Client: The target is a tetratricopeptide repeat protein from Rothia.

Target sequence: TAWSKIRREKEIDPKTYAQAQLGLGTAYAESGKPDQAIKTWSSISHDDDPKTYADAQLNLGNTYDDLGKLDEAIKTWSSISHDDDPETYA

Starting minibinder: LEELVKFLEKRIEVSESRLPVFLSMPAARKKAAKFSKLLSEFKSAVASLAKAVASLKKGSGKYSESDVKKLKKKAKKKMSELIKAAN

Folding the sequences together gives this model.
Amino acid sequence: TAWSKIRREKEIDPKTYAQAQLGLGTAYAESGKPDQAIKTWSSISHDDDPKTYADAQLNLGNTYDDLGKLDEAIKTWSSISHDDDPETYA
Amino acid sequence: LEELVKFLEKRIEVSESRLPVFLSMPAARKKAAKFSKLLSEFKSAVASLAKAVASLKKGSGKYSESDVKKLKKKAKKKMSELIKAAN
């Protein structure tokens, strides 16, 4: 199924999966399908690719804001905190 | 909208705490320069937004809802640029 294929691609090459999902979510948003965009971007985890995750969370927060859901947008943008990922100190 | 301003002001504080870390790392020198410039621009955009939001709330008539929306977009864009520069 499509769900099975998505899971397999994520497990094998999580960076490529994350980049593909970022692009797909953007295509949904540009097509006027913000609910589908939100679902797609939400499937991207920090572990898949931290850089792509940050981009996805930015887009997700902006989409929530555009829908008038400022509280959700702020929560989403808060997830991109450098305090949660101190790797830059190493 | 006031909650957004508070969030953005907190983000400035977090970002300011990160700049010395970049400056302490010779390999991150170009990153530190870009980050510092974007942080300055972000601070300016947030200050403009905060002023406009306060003015609109007071009903002074100096800022419209459209003006606030434009300043919000600018601040959000600078936040995005700043976050990407930290990566």

All structures and binding effects here are computed, not measured.

Can the K76R variant out-bind the starting design?

Consultant: Yes, it is predicted to, and it becomes the baseline. In binder helix 3, lysine already pairs with target D65 and rests against W77. Arginine keeps both, adding a salt bridge to target D66 and a hydrogen bond to N62 as the pose shifts. Its broad, charged tip probably suits this acidic patch.

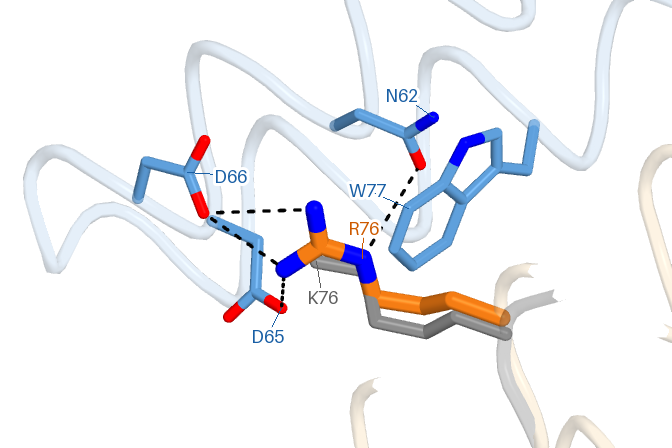
K76R beside target N62, D65, D66 and W77, with the old side chain gray, the new one orange and target residues blue. Throughout, dashed lines are the polar contacts of just the one model drawn; the discussion ignores those that don't recur across predictions.

Client: How does predicted affinity change with E3D/L4I/I83P/K84E?

Consultant: It falls sharply. In helix 1, binder D3 still faces the like charge of target D71, while I4 keeps target L70 and adds W77. In helix 3, both edited positions lose target L58, and position 83 also loses I80. Proline may disrupt that helix.

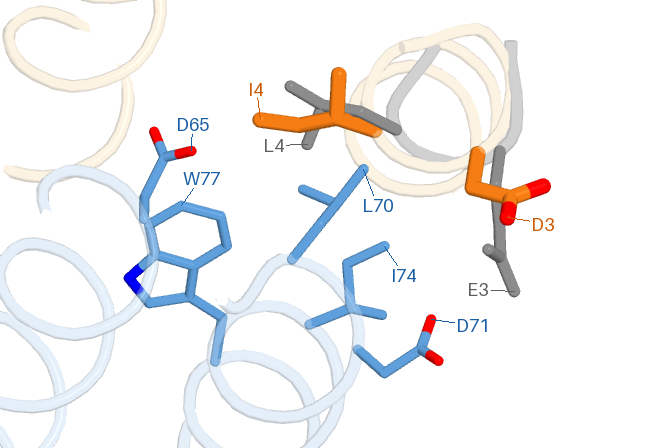
L4I and E3D with target D65, L70, D71, I74 and W77.

Client: Compared with the baseline, does F7R/R11Q/P20S/R76Y improve binding?

Consultant: No, predicted binding declines steeply, and no reliable pose emerges. The edits remove binder F7, which lies against target I74, W77 and S78, along with R76 and its salt bridges. Either loss could matter.

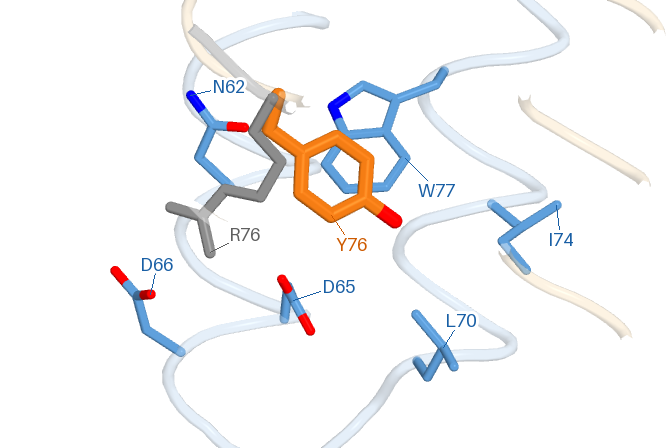
R76Y, overlaid on the earlier pose, with target N62, D65, D66, L70, I74 and W77.

Client: Is K72N/R76N/N87F predicted to strengthen or weaken binding?

Consultant: To weaken it greatly, leaving the binder's placement uncertain. Binder K72 and R76 both pair with target D65, and neutral asparagines cannot replace those charges. The effect of the edit at the binder's last residue cannot be separated out.

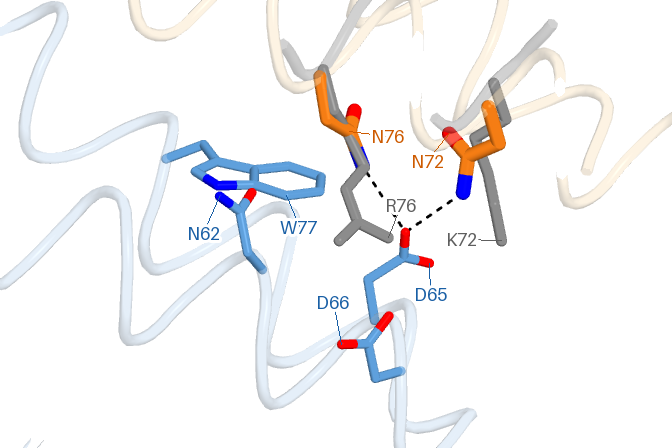
R76N and K72N with target N62, D65, D66 and W77.

Client: Does V14Y/K72Y/I83W bring stronger binding?

Consultant: No, modelled binding weakens. Binder Y14 hydrogen-bonds to the backbone of target S81, and W83 gains target A54, Q57 and W77. However, position 72 trades its salt bridge to target D65 for a hydrogen bond, and the pose shifts. The larger rings may disturb the fit despite adding contacts.

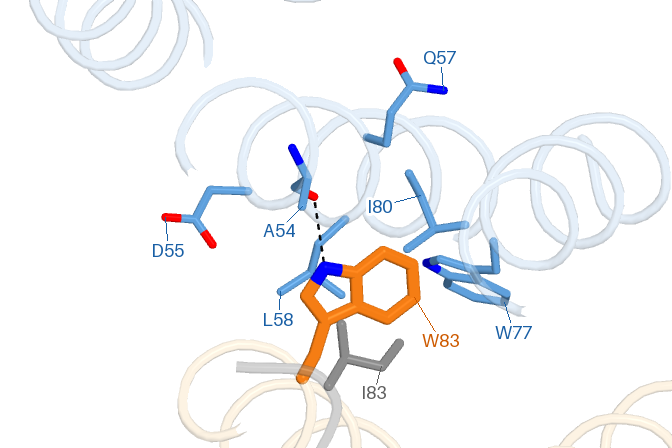
I83W with target A54, D55, Q57, L58, W77 and I80.

Client: Where does R11Y/S17G/N87T land relative to the baseline?

Consultant: Far below it in predicted binding. Binder position 11 still touches target S81, and T87 settles against target K51, so the contacts do not explain the drop. Glycine might destabilize helix 1.

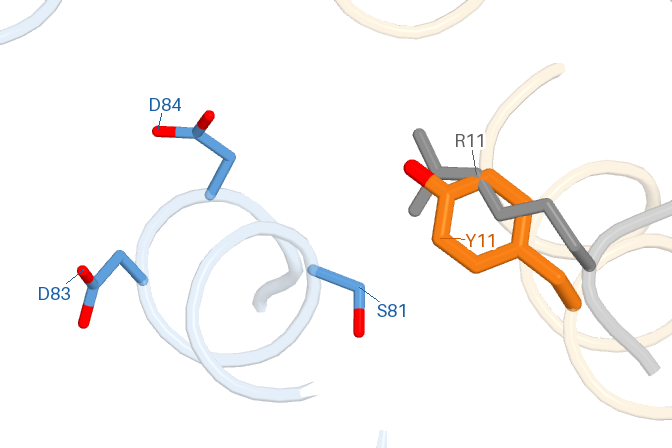
R11Y with target S81, D83 and D84.

Client: Can E3K/F7M/A28L/L56Q out-bind the baseline?

Consultant: Yes, in the prediction, and all four edits carry forward. Binder K3 turns a like-charge pairing with target D71 into a salt bridge and touches I74, a plausible source of the gain. Binder M7 retains target I74 and W77, while positions 28 and 56 make no lasting contact.

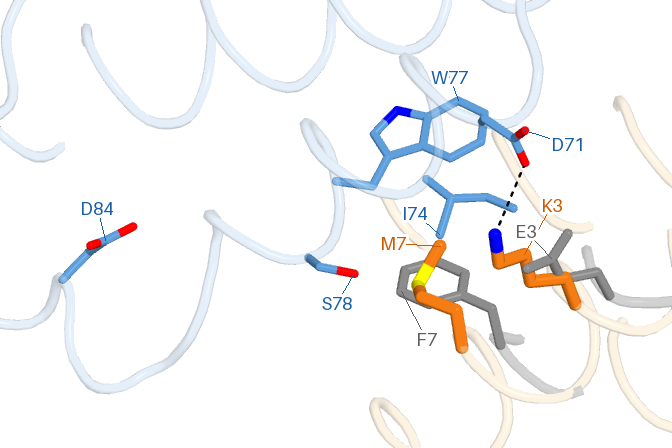
F7M and E3K with target D71, I74, W77, S78 and D84.

Client: What happens to predicted affinity with E9K/R18Q/K72H/K84R?

Consultant: It rises, making this the baseline. Binder R84 keeps lysine's contact with target L58, adding a salt bridge to D55 and a hydrogen bond to N59. That may outweigh the salt bridge to target D85 lost with R18Q. Binder H72 hydrogen-bonds to target D65 while binder K73 takes over the salt bridge there. Position 9 stays unengaged.

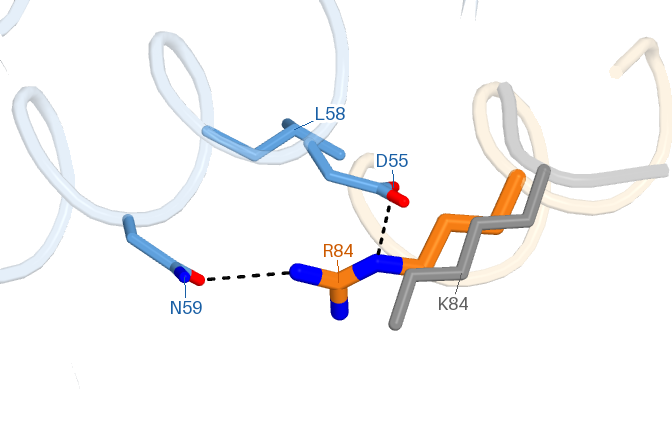
K84R with target D55, L58 and N59.

Client: Does K57A improve on the baseline's binding?

Consultant: No, predicted binding is on a par, so the edit is dropped. Neither side chain at this helix 2 position engages the target, and hydrogen bonds appearing elsewhere bring no clear benefit.

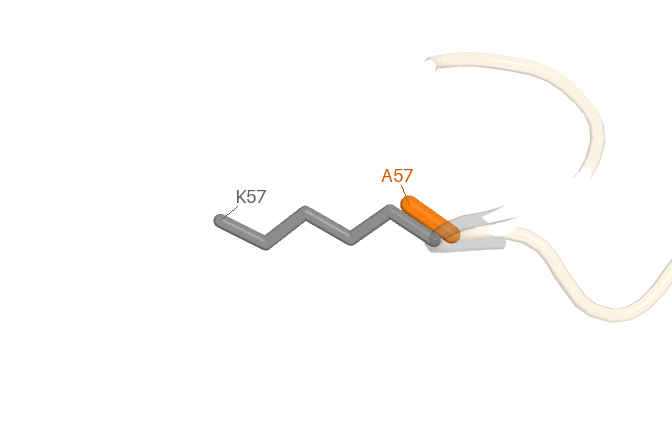
K57A, with no target residue close enough to draw.

Client: Is M7N/Q18I/N87S expected to strengthen or weaken binding?

Consultant: To weaken it severely, with no dependable pose. Polar asparagine probably suits target I74 and W77 less well than methionine, though the binder also loses N87, which touches target K51.

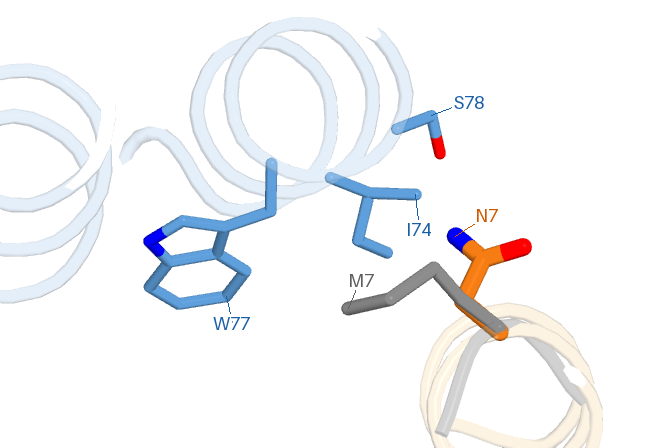
M7N, overlaid on the earlier pose, with target I74, W77 and S78.

Client: Does L1M/V14M/S80T produce stronger binding?

Consultant: Yes, stronger binding is predicted, and this becomes the baseline. In helix 3, T80 keeps serine's contact with target L58 and adds a hydrogen bond to N62. Binder M1 still grazes target L70, M14 still meets target H82, and binder N87 gains a hydrogen bond to the backbone of target K51. No single edit can take the credit.

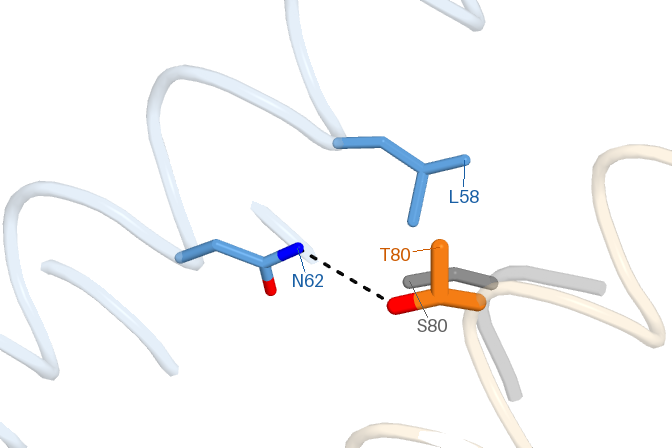
S80T with target L58 and N62.

Client: Where does K3Y/L4D/M7I/N87Q land?

Consultant: Far below the baseline in predicted binding, without a trustworthy pose. K3Y removes the charge paired with target D71, and L4D puts an acid where leucine meets target L70, I74 and W77. Both seem costly.

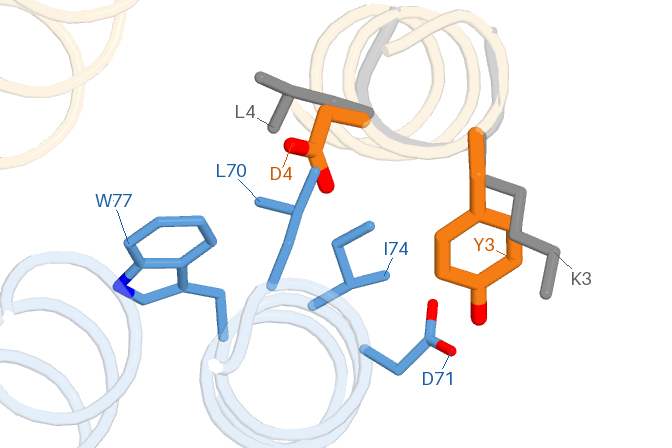
L4D and K3Y, overlaid on the earlier pose, with target L70, D71, I74 and W77.

Client: Can M25T/K31S/H72K out-bind the baseline?

Consultant: No, it is predicted to fall short. Binder K72 regains its salt bridge to target D65, but loop position 25 loses target P86, helix 2 position 31 stops grazing target Y89, and binder L4 leaves target L70. The lost packing may outweigh the restored charge.

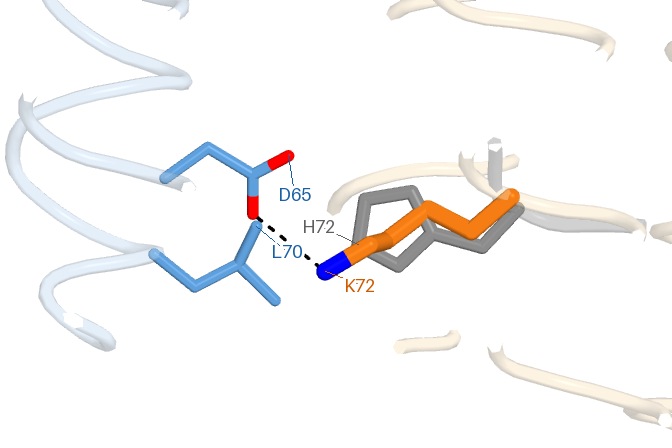
H72K with target D65 and L70.

Client: Describe the change in predicted affinity from S17R.

Consultant: It holds steady, and the baseline stays. This helix 1 serine only brushes target H82, and arginine finds no stable partner.

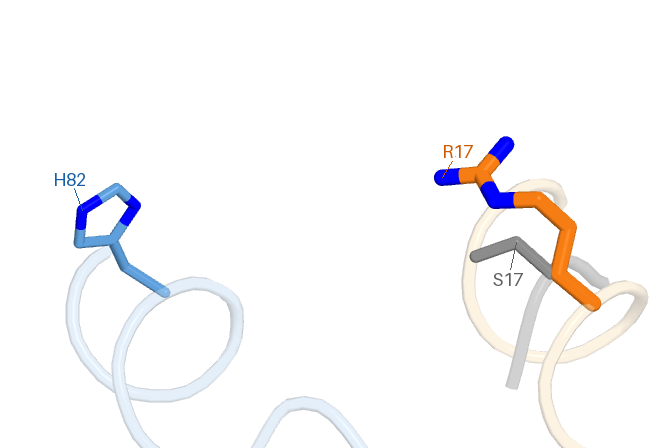
S17R with target H82.

Client: Against the baseline, does R76E improve binding?

Consultant: No, predicted binding declines drastically, with no convincing pose. This lone edit replaces the arginine bridging target D65 and D66 with an acid they probably repel, and gives up its fit against target N62 and W77.

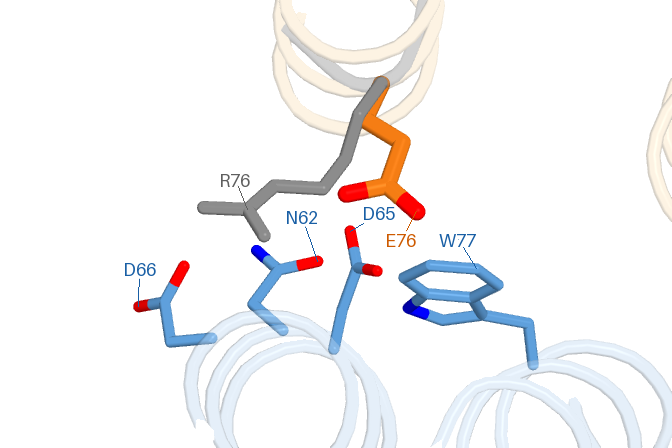
R76E, overlaid on the earlier pose, with target N62, D65, D66 and W77.

Client: Is M1F/L4F/F22E predicted to strengthen or weaken binding?

Consultant: To weaken it greatly. The binder adopts a different pose, with F4 merely skimming target A20 and position 22 losing target Y89. Phenylalanine may be too bulky for leucine's place against target L70, I74 and W77.

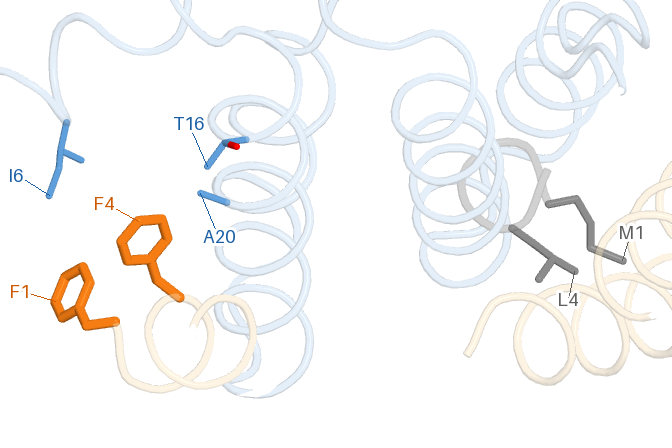
L4F and M1F, with the old binder overlaid on the new pose, beside target I6, T16 and A20.

Client: Does K3R/L4P/L28P/A86D bring stronger binding?

Consultant: No, computed binding is far weaker. Binder R3 keeps the salt bridge to target D71, and D86 hydrogen-bonds to target H82. But binder P4 loses target W77, and P28 loses the loop's contact with target Y89. Proline may also distort helix 1.

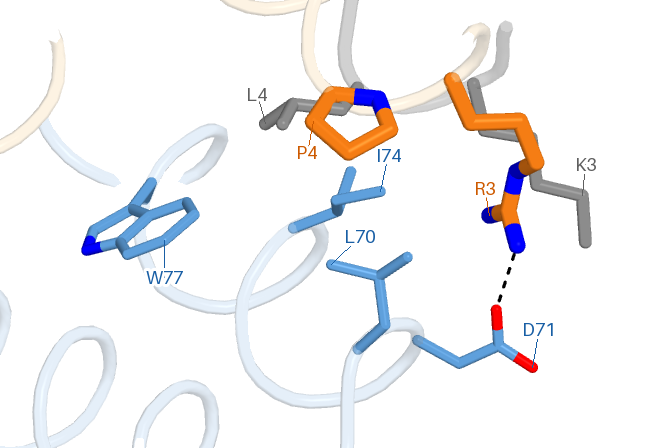
L4P and K3R with target L70, D71, I74 and W77.

Client: Which design is best overall?

Consultant: The one combining K76R, E3K/F7M/A28L/L56Q, E9K/R18Q/K72H/K84R and L1M/V14M/S80T. It is predicted to bind far better than the start, with a confidently modelled interface.

Final sequence: MEKLVKMLKKRIEMSESQLPVFLSMPALRKKAAKFSKLLSEFKSAVASLAKAVASQKKGSGKYSESDVKKLHKKARKKMTELIRAAN

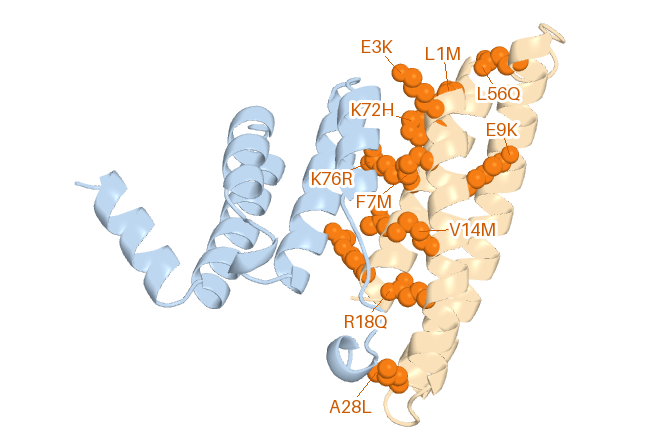
The final complex, target pale blue and binder pale orange, with side chains that differ from the start as orange spheres.

Client: What does this target want from a binder?

Consultant: The predictions favor hydrophobic packing bordered by positive charges. The clearest preference, seen in single edits, is arginine at binder position 76, facing target N62, D65 and D66. Grouped edits support binder K3 opposite target D71, R84 opposite target D55, and hydrogen bonds from H72 and T80 to target D65 and N62, respectively.

Nonpolar binder residues L4, M7, M79 and I83 cover the surface formed by target L58, L70, I74, W77 and I80. Binder V21, F22, M25 and L28 extend that packing around target P86 and Y89.

Avoid an acid at position 76. With less certainty, since the edits come in groups, the predictions also disfavor polar residues at 4 and 7, bulky rings at 4 and 83, and prolines in the contacting helices.